Designing a minibinder against a Pseudomonas glycoside hydrolase family protein

The target is a glycoside hydrolase family protein from an unclassified Pseudomonas, or possibly one domain of it.

Target sequence: MNRTRLSKQLGVDEGRKRRIYRDTVGKWTVGVGRNIEDRGLRDDEIDLMLSNDIDEALGTARALLPNFDKLDEVRQEVVVNMAFNLGMTRLGGFRKFLAALNAFNYARAADEMESSMWFKQVGDRARRLVYAMREGKFQ

Starting binder sequence: DDFDIDDLEPGDLDRLLELLEEQREPIIEYFARMSEEQKEEAVEAEVDKFREFLREIPGLSEEERERFERRHREFLEEVVEESRR

Predicted complex (target, then binder):
């Protein structure tokens, strides 16, 4: 069996859709004929989506934070988590936080996180991330 | 931080977009590392996050939301174009 040729033919026969649509029997469908309403996603498909989304958040963190690659692993994960949540535009508005973190002033960075509206809106997630920023380890 | 959304007004969103503009060069470099498909996906993801953020802001009119969404997308598309050099 020629997998490459079959994949191309199935894309023609079923369509290749990046957005959900209703199929001929009314089921929410996406991709190459995937009835996502009834079948959903497998764990390996979810993991791939998450991996791609982390790569985007990582790129955001690097764009906004010149010294990102010099941070320890924990502080890198904190800022990528924030980028994943907020996106480039909102995270870019946290100027004092970014300046403090870029200067490796973790206590000040944690203080700026705690004083933000984001902290009030996100609750327990933000509390855990502040701890990790301040202490250099996860609870 | 400098940007606090507790009492957001349209002028605060203008300031947020100005801050994004100040980071133009690193954002261009970020996009320059991407394939064309990745650029398109990244723009849509960023636009979606900003749209959801605007919906959380009380008192923002539909017209204001559309204006800020348009400006935001225009900036991203502009820096993506610049990244192709």
């Amino acid at each position: 069996m020629n997998r490459t040729r079959l994949s191309k033919q199935l894309g023609v026969d079923e369509g290749r859709k990046r957005r959900i649509y209703r199929d001929t029997v009314g089921k929410w469908t996406v991709g190459v004929g995937r009835n996502i309403e009834d079948r959903g996603l497998r764990d390996d498909e979810i993991d791939l989506m998450l991996s791609n989304d982390i790569d985007e958040a990582l790129g955001t963190a690097r764009a906004l934070l010149p010294n990102f690659d010099k941070l320890d692993e924990v502080r890198q994960e904190v800022v990528v988590n924030m980028a994943f949540n907020l996106g480039m535009t909102r995270l870019g508005g946290f100027r004092k936080f970014l300046a403090a973190l870029n200067a490796f002033n973790y206590a000040r960075a944690a203080d700026e996180m705690e004083s933000s509206m984001w902290f009030k809106q996100v609750g327990d997630r933000a509390r855990r991330l502040v701890y990790a920023m301040r202490e250099g380890k996860f609870q | 931080d400098d940007f606090d959304i507790d009492d957001l007004e349209p002028g605060d969103l203008d300031r947020l977009l100005e801050l994004l503009e100040e980071q133009r060069e690193p954002i261009i470099e970020y996009f320059a590392r991407m394939s064309e498909e990745q650029k398109e996906e990244a723009v849509e993801a960023e636009v979606d996050k900003f749209r959801e953020f605007l919906r959380e802001i009380p008192g923002l009119s539909e017209e204001e939301r559309e204006r800020f969404e348009r400006r935001h997308r225009e900036f991203l598309e502009e820096v993506v174009e610049e990244s192709r050099r």

Every structure and every verdict on binding here comes from computation, not from experiment.

1. What does D1->Y + D6->K, in the binder's opening loop, do to the starting design? Result: The calculation disfavors this mutant, so the start remains the current lead. Binder position 1 makes no lasting contact either way. Binder K6 lies against target S116 and M117 but loses the salt bridge that D6 makes with target K120, a plausible cost of reversing the charge.

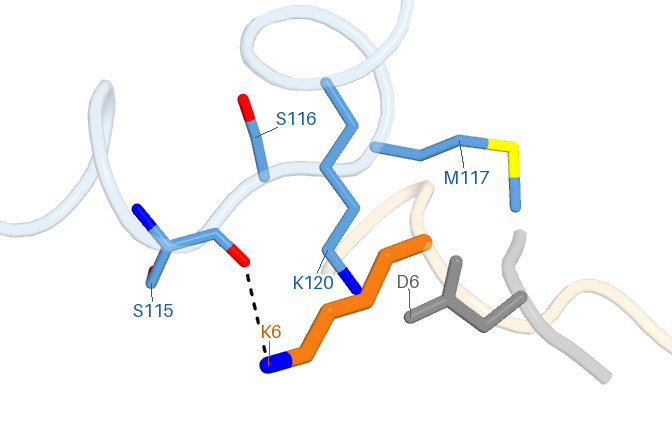
D6->K near target M117 and K120, with the old side chain in gray, the new one in orange and target residues in blue. In every panel, a dashed line is a polar contact in that particular model; a bond that most other predictions lack is treated as absent in the text.

2. How does Y30->M + E41->D fare, in helices 1 and 2? Result: It is more likely to bind, by the model, and becomes the current lead. Binder M30 covers target G59, A63 and M88 as tyrosine does, while position 41 trades a salt bridge with target R18 for a like charge near target E56. Flexible methionine may fit the nonpolar patch better, but the contacts do not clearly explain the gain.

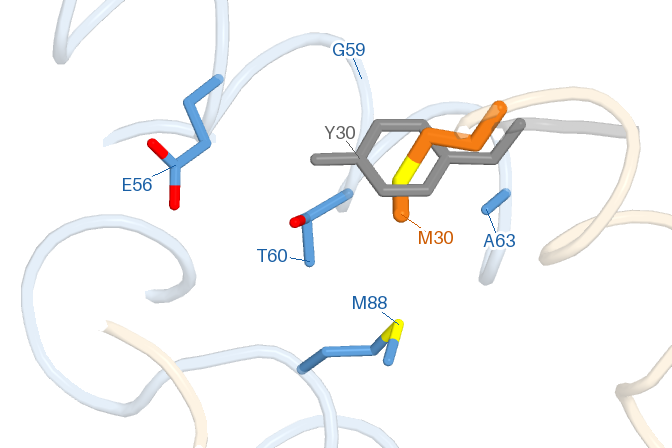
Y30->M beside target G59, A63 and M88.

3. What about I5->L + F53->M, in the loop and helix 2? Result: The calculation is indifferent, and the current lead stays. Binder L5 keeps target F94, leaves target R90 and gains a backbone hydrogen bond with target M117. Binder M53 rests on target R90 much as phenylalanine does.

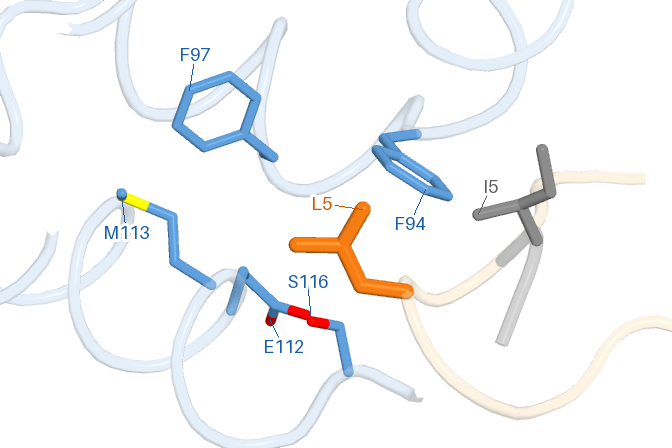
I5->L near target F94, F97 and S116, with the old binder overlaid on the new pose.

4. How does helix 2 take A42->E + A45->L? Result: The mutant is disfavored by the calculation. Binder A42 sits against target E56, so glutamate there brings two negative charges together, probably at a cost. Binder position 45 only grazes that residue before and after.

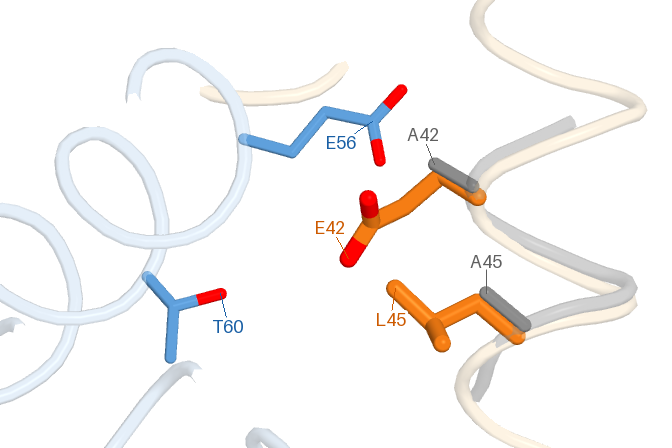
A42->E + A45->L beside target E56 and T60.

5. What follows from I5->A + L16->S, in the loop and helix 1? Result: Binding is less likely, by the model. Binder position 5 gives up target R90 and F94 and merely brushes target M117, while S16 loses leucine's contact with target T89. The smaller side chains probably leave too little nonpolar surface.

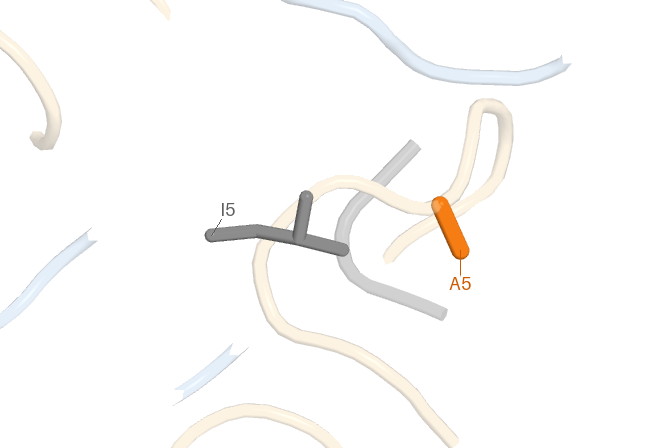
I5->A, with the old binder overlaid on the new pose and no target residue near enough to draw.

6. Where does L8->P + E46->D, in the loop and helix 2, leave the design? Result: The calculation favors it, and both mutations join the current lead. Binder P8 meets target M117, where leucine has no stable contact. The shorter D46 keeps the hydrogen bonds to target T89 and the backbone of target M88 and T89, and binder K49 moves its hydrogen bond from the backbone of target F84 to N85. Either mutation could account for the gain.

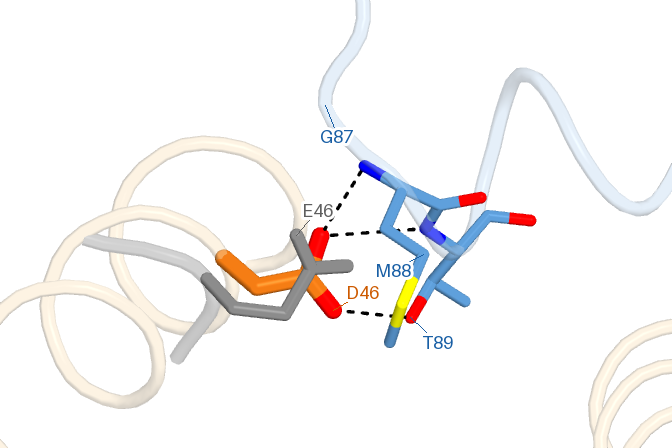
E46->D beside target G87, M88 and T89.

7. Does R15->L + L20->M, both in helix 1, change the prediction? Result: It comes out about level, and neither mutation is kept. Binder L15 removes a positive charge near target R95, and M20 touches target M88 as well as T89. Both look helpful chemically, yet together they bring no computed benefit.

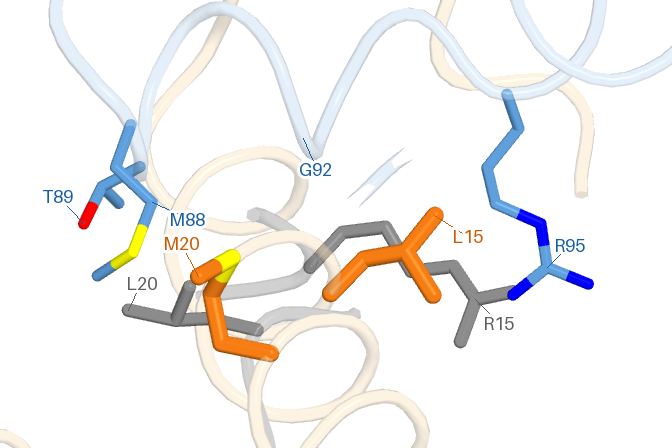
R15->L + L20->M near target M88, T89 and R95.

8. What happens with L16->R + D46->L, in helices 1 and 2? Result: This mutant is far less likely to bind, by the model, which cannot place it reliably. In the current lead, both binder positions contact target T89. Leucine cannot make aspartate's side-chain hydrogen bonds, and arginine puts a charge at a packing site, so either may be responsible.

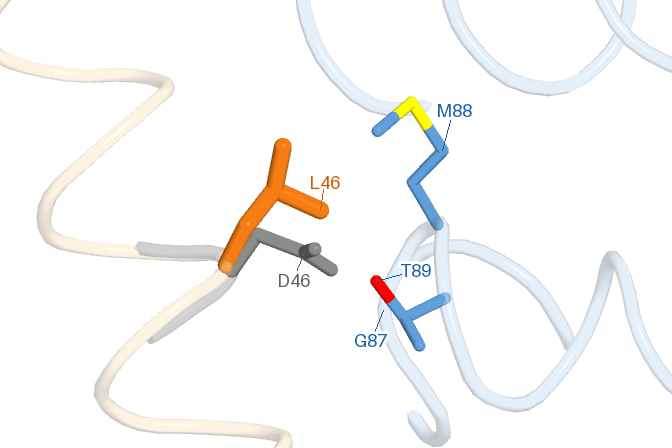
D46->L near target G87, M88 and T89, with the mutant overlaid on the current lead's pose.

9. How does binder E56->Q + L76->V compare, in helices 2 and 3? Result: The calculation disfavors it. Binder Q56 hydrogen-bonds to target R90 and Q121, but being neutral it loses glutamate's salt bridge with R90. Binder position 76 hardly reaches target M88 either way, making the lost charge the likelier cause.

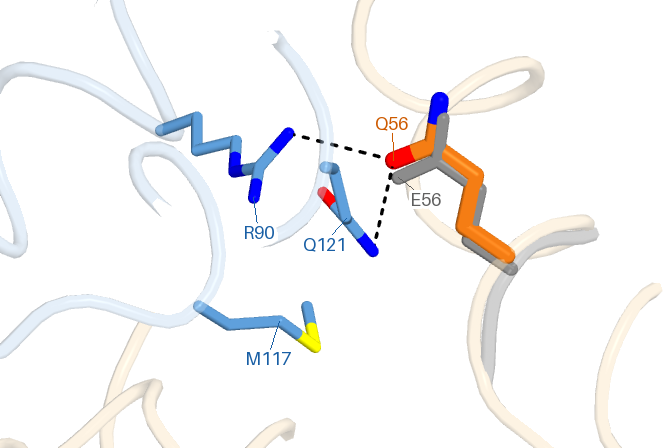
Binder E56->Q beside target R90, M117 and Q121.

10. What do two loop methionines, D6->M + P8->M, bring? Result: Predicted binding is essentially unchanged, so the current lead stands. Binder position 6 goes from skimming target S115, S116 and M117 to leaning on target K120, while position 8 lets go of M117. Binder D4 gains a salt bridge with target R90, so gains and losses may cancel.

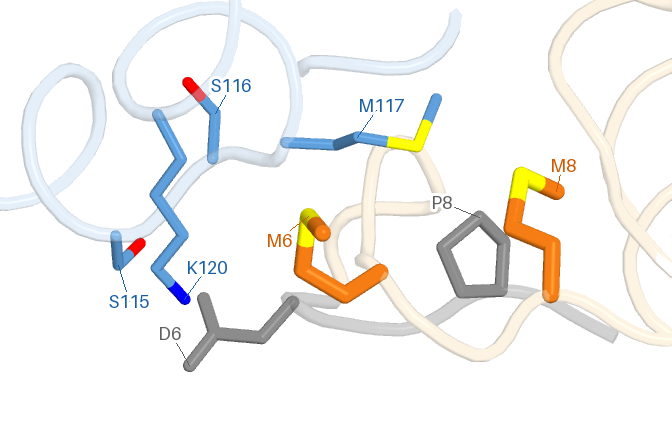
D6->M + P8->M near target S116, M117 and K120.

11. And L19->D + L20->M, in helix 1? Result: The model has no real preference, and the pair is set aside. Binder D19 keeps leucine's contact with target R95 and adds a salt bridge, while M20 extends from target T89 to M88 and G92. The contacts do not explain why these additions yield nothing.

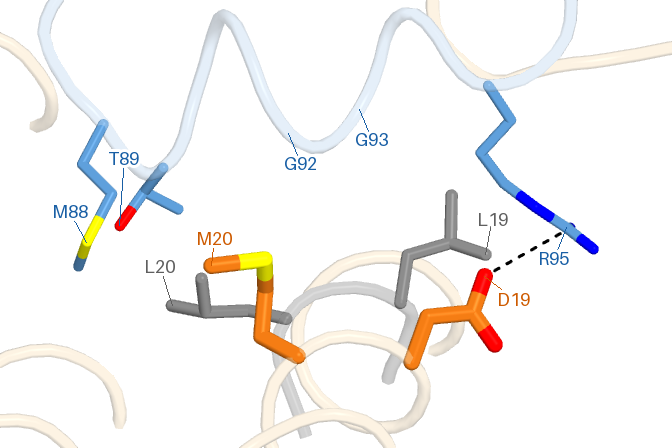
L19->D + L20->M beside target M88, T89, G92 and R95.

12. What is the effect of D46->A + F53->D, in helix 2? Result: The calculation strongly disfavors it and finds no dependable arrangement of the complex. Binder A46 lacks the group that hydrogen-bonds to target M88 and T89, and position 53 loses the ring that lies on target R90 and M117. Both losses could matter.

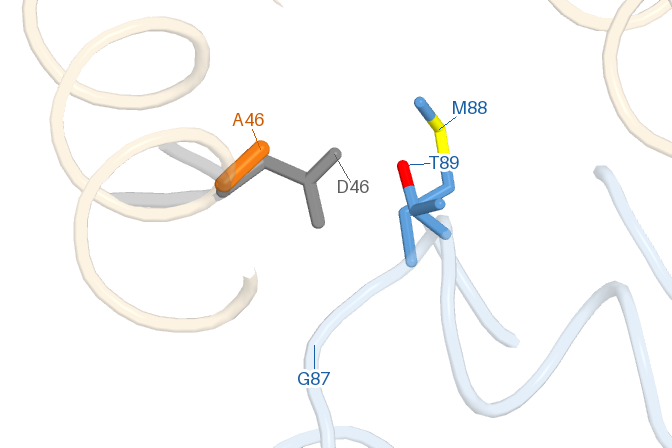
D46->A near target G87, M88 and T89, with the mutant overlaid on the current lead's pose.

13. How does P8->S + E37->F turn out, in the loop and helix 2? Result: By the model, it is less likely to bind. Binder S8 loses proline's contact with target M117, and F37 lies against target R18 in place of a salt bridge. That packing may be too little to repay the losses.

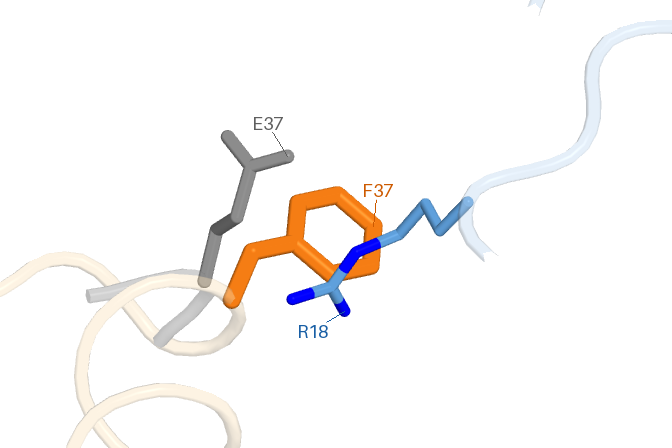
E37->F beside target R18.

14. What does the model make of R15->T + D46->F, in helices 1 and 2? Result: The mutant is disfavored. Binder T15 removes the like charge near target R95. Binder F46 settles against target E56 and M88 but forfeits the hydrogen bonds to target M88 and T89, which is probably the greater effect.

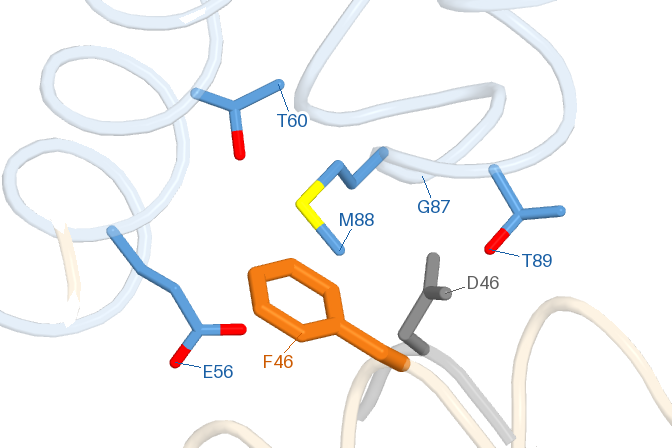
D46->F among target E56, M88 and T89.

15. What if the pairing is A42->R + D46->F, both in helix 2? Result: Binding is again less likely, by the model. Binder R42 touches target E56 as alanine does, without forming a salt bridge, and F46 again exchanges hydrogen bonds for packing. The shared mutation casts suspicion on F46, though it is not tested alone.

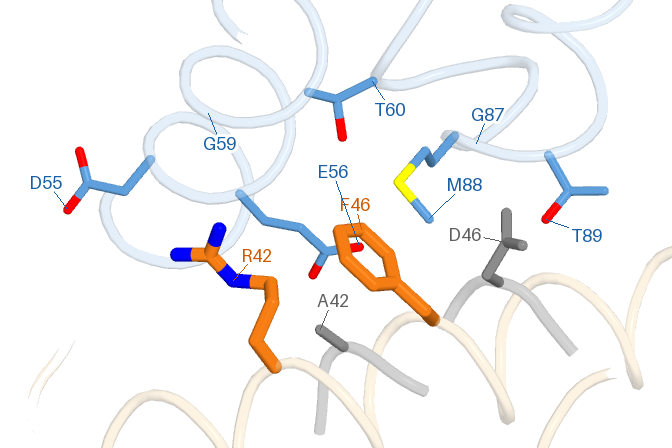
A42->R + D46->F near target E56, T60, M88 and T89.

16. Where does Q23->A + E37->R land, in helices 1 and 2? Result: It is heavily disfavored by the calculation. Binder A23 loses faint contacts with target L64 and G92, and R37 turns a salt bridge with target R18 into a meeting of positive charges. Repulsion could explain a larger drop than with F37, although the accompanying mutations differ.

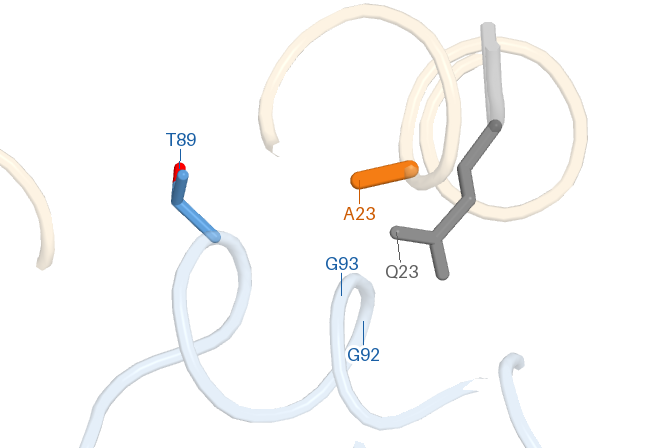
Q23->A near target T89, G92 and G93, with the old binder overlaid on the new pose.

17. What comes of K49->I + F50->K, neighbors in helix 2? Result: The model rates binding far less likely and settles on no trustworthy placement. In the current lead, binder K49 runs along target N85, L86 and G87 and hydrogen-bonds to the N85 backbone, while F50 rests on target T89. Swapping their charged and nonpolar characters may spoil both fits.

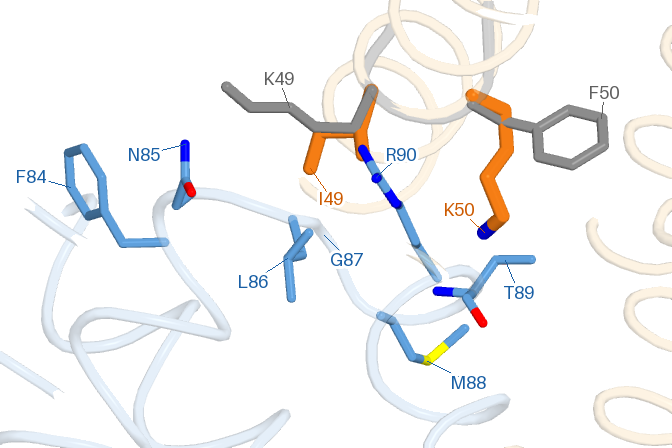
K49->I + F50->K near target F84 through R90, with the mutant overlaid on the current lead's pose.

18. How does D6->E + D41->H do, in the loop and helix 2? Result: Favored by the calculation, it becomes the current lead. Binder D6 only skims target S115 to M117, whereas the longer E6 forms a salt bridge with target K120. Binder H41 replaces a negative charge near target D53 and E56 with a hydrogen bond to the latter, and binder D4 gains a salt bridge with target R90. Better charge matching probably helps, but the credit cannot be divided.

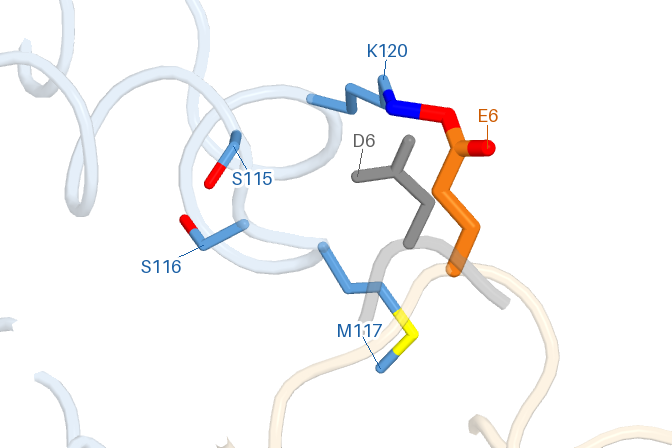
D6->E beside target S116, M117 and K120.

The best design carries D6->E + L8->P + Y30->M + E41->H + E46->D and is far more likely to bind than the start, by the model.

Final binder sequence: DDFDIEDPEPGDLDRLLELLEEQREPIIEMFARMSEEQKEHAVEADVDKFREFLREIPGLSEEERERFERRHREFLEEVVEESRR

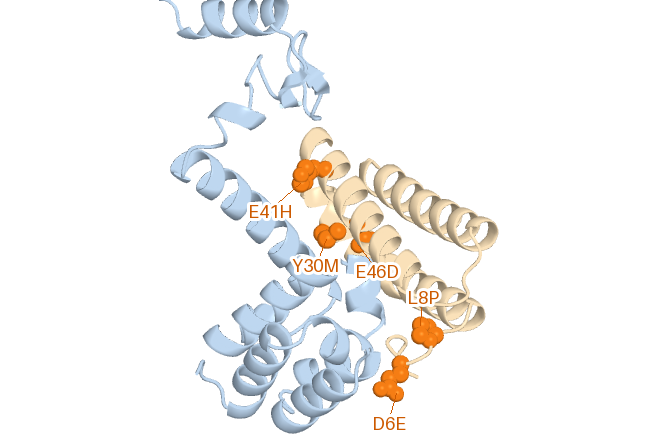
The whole final complex, with the target in pale blue, the binder in pale orange and side chains that differ from the start as orange spheres.

The predictions favor a binder built around target N85 to R90. Binder position 46 appears to need an acidic side chain that hydrogen-bonds to target M88 and T89, supported by K49 along the target backbone and nonpolar L16, F50 and F53 against target T89 and R90. Methionine suits binder position 30, over target G59, A63 and M88, and seems tolerated at 20 and 53.

Around this center, the favored design pairs binder D4 and E56 with target R90, binder E6 with target K120, and binder E40 with target R18. Binder H41 and the small A42 face the acidic target E56, and binder P8 rests on target M117.

Since the mutations come in pairs, the cautions are inferences. The predictions argue against nonpolar residues at binder position 46, an acid at 42, positive charges at 6 or 37, and removing the charge at 49 or 56. They also discourage shrinking position 5 and putting polar or charged side chains at 16, 50 or 53.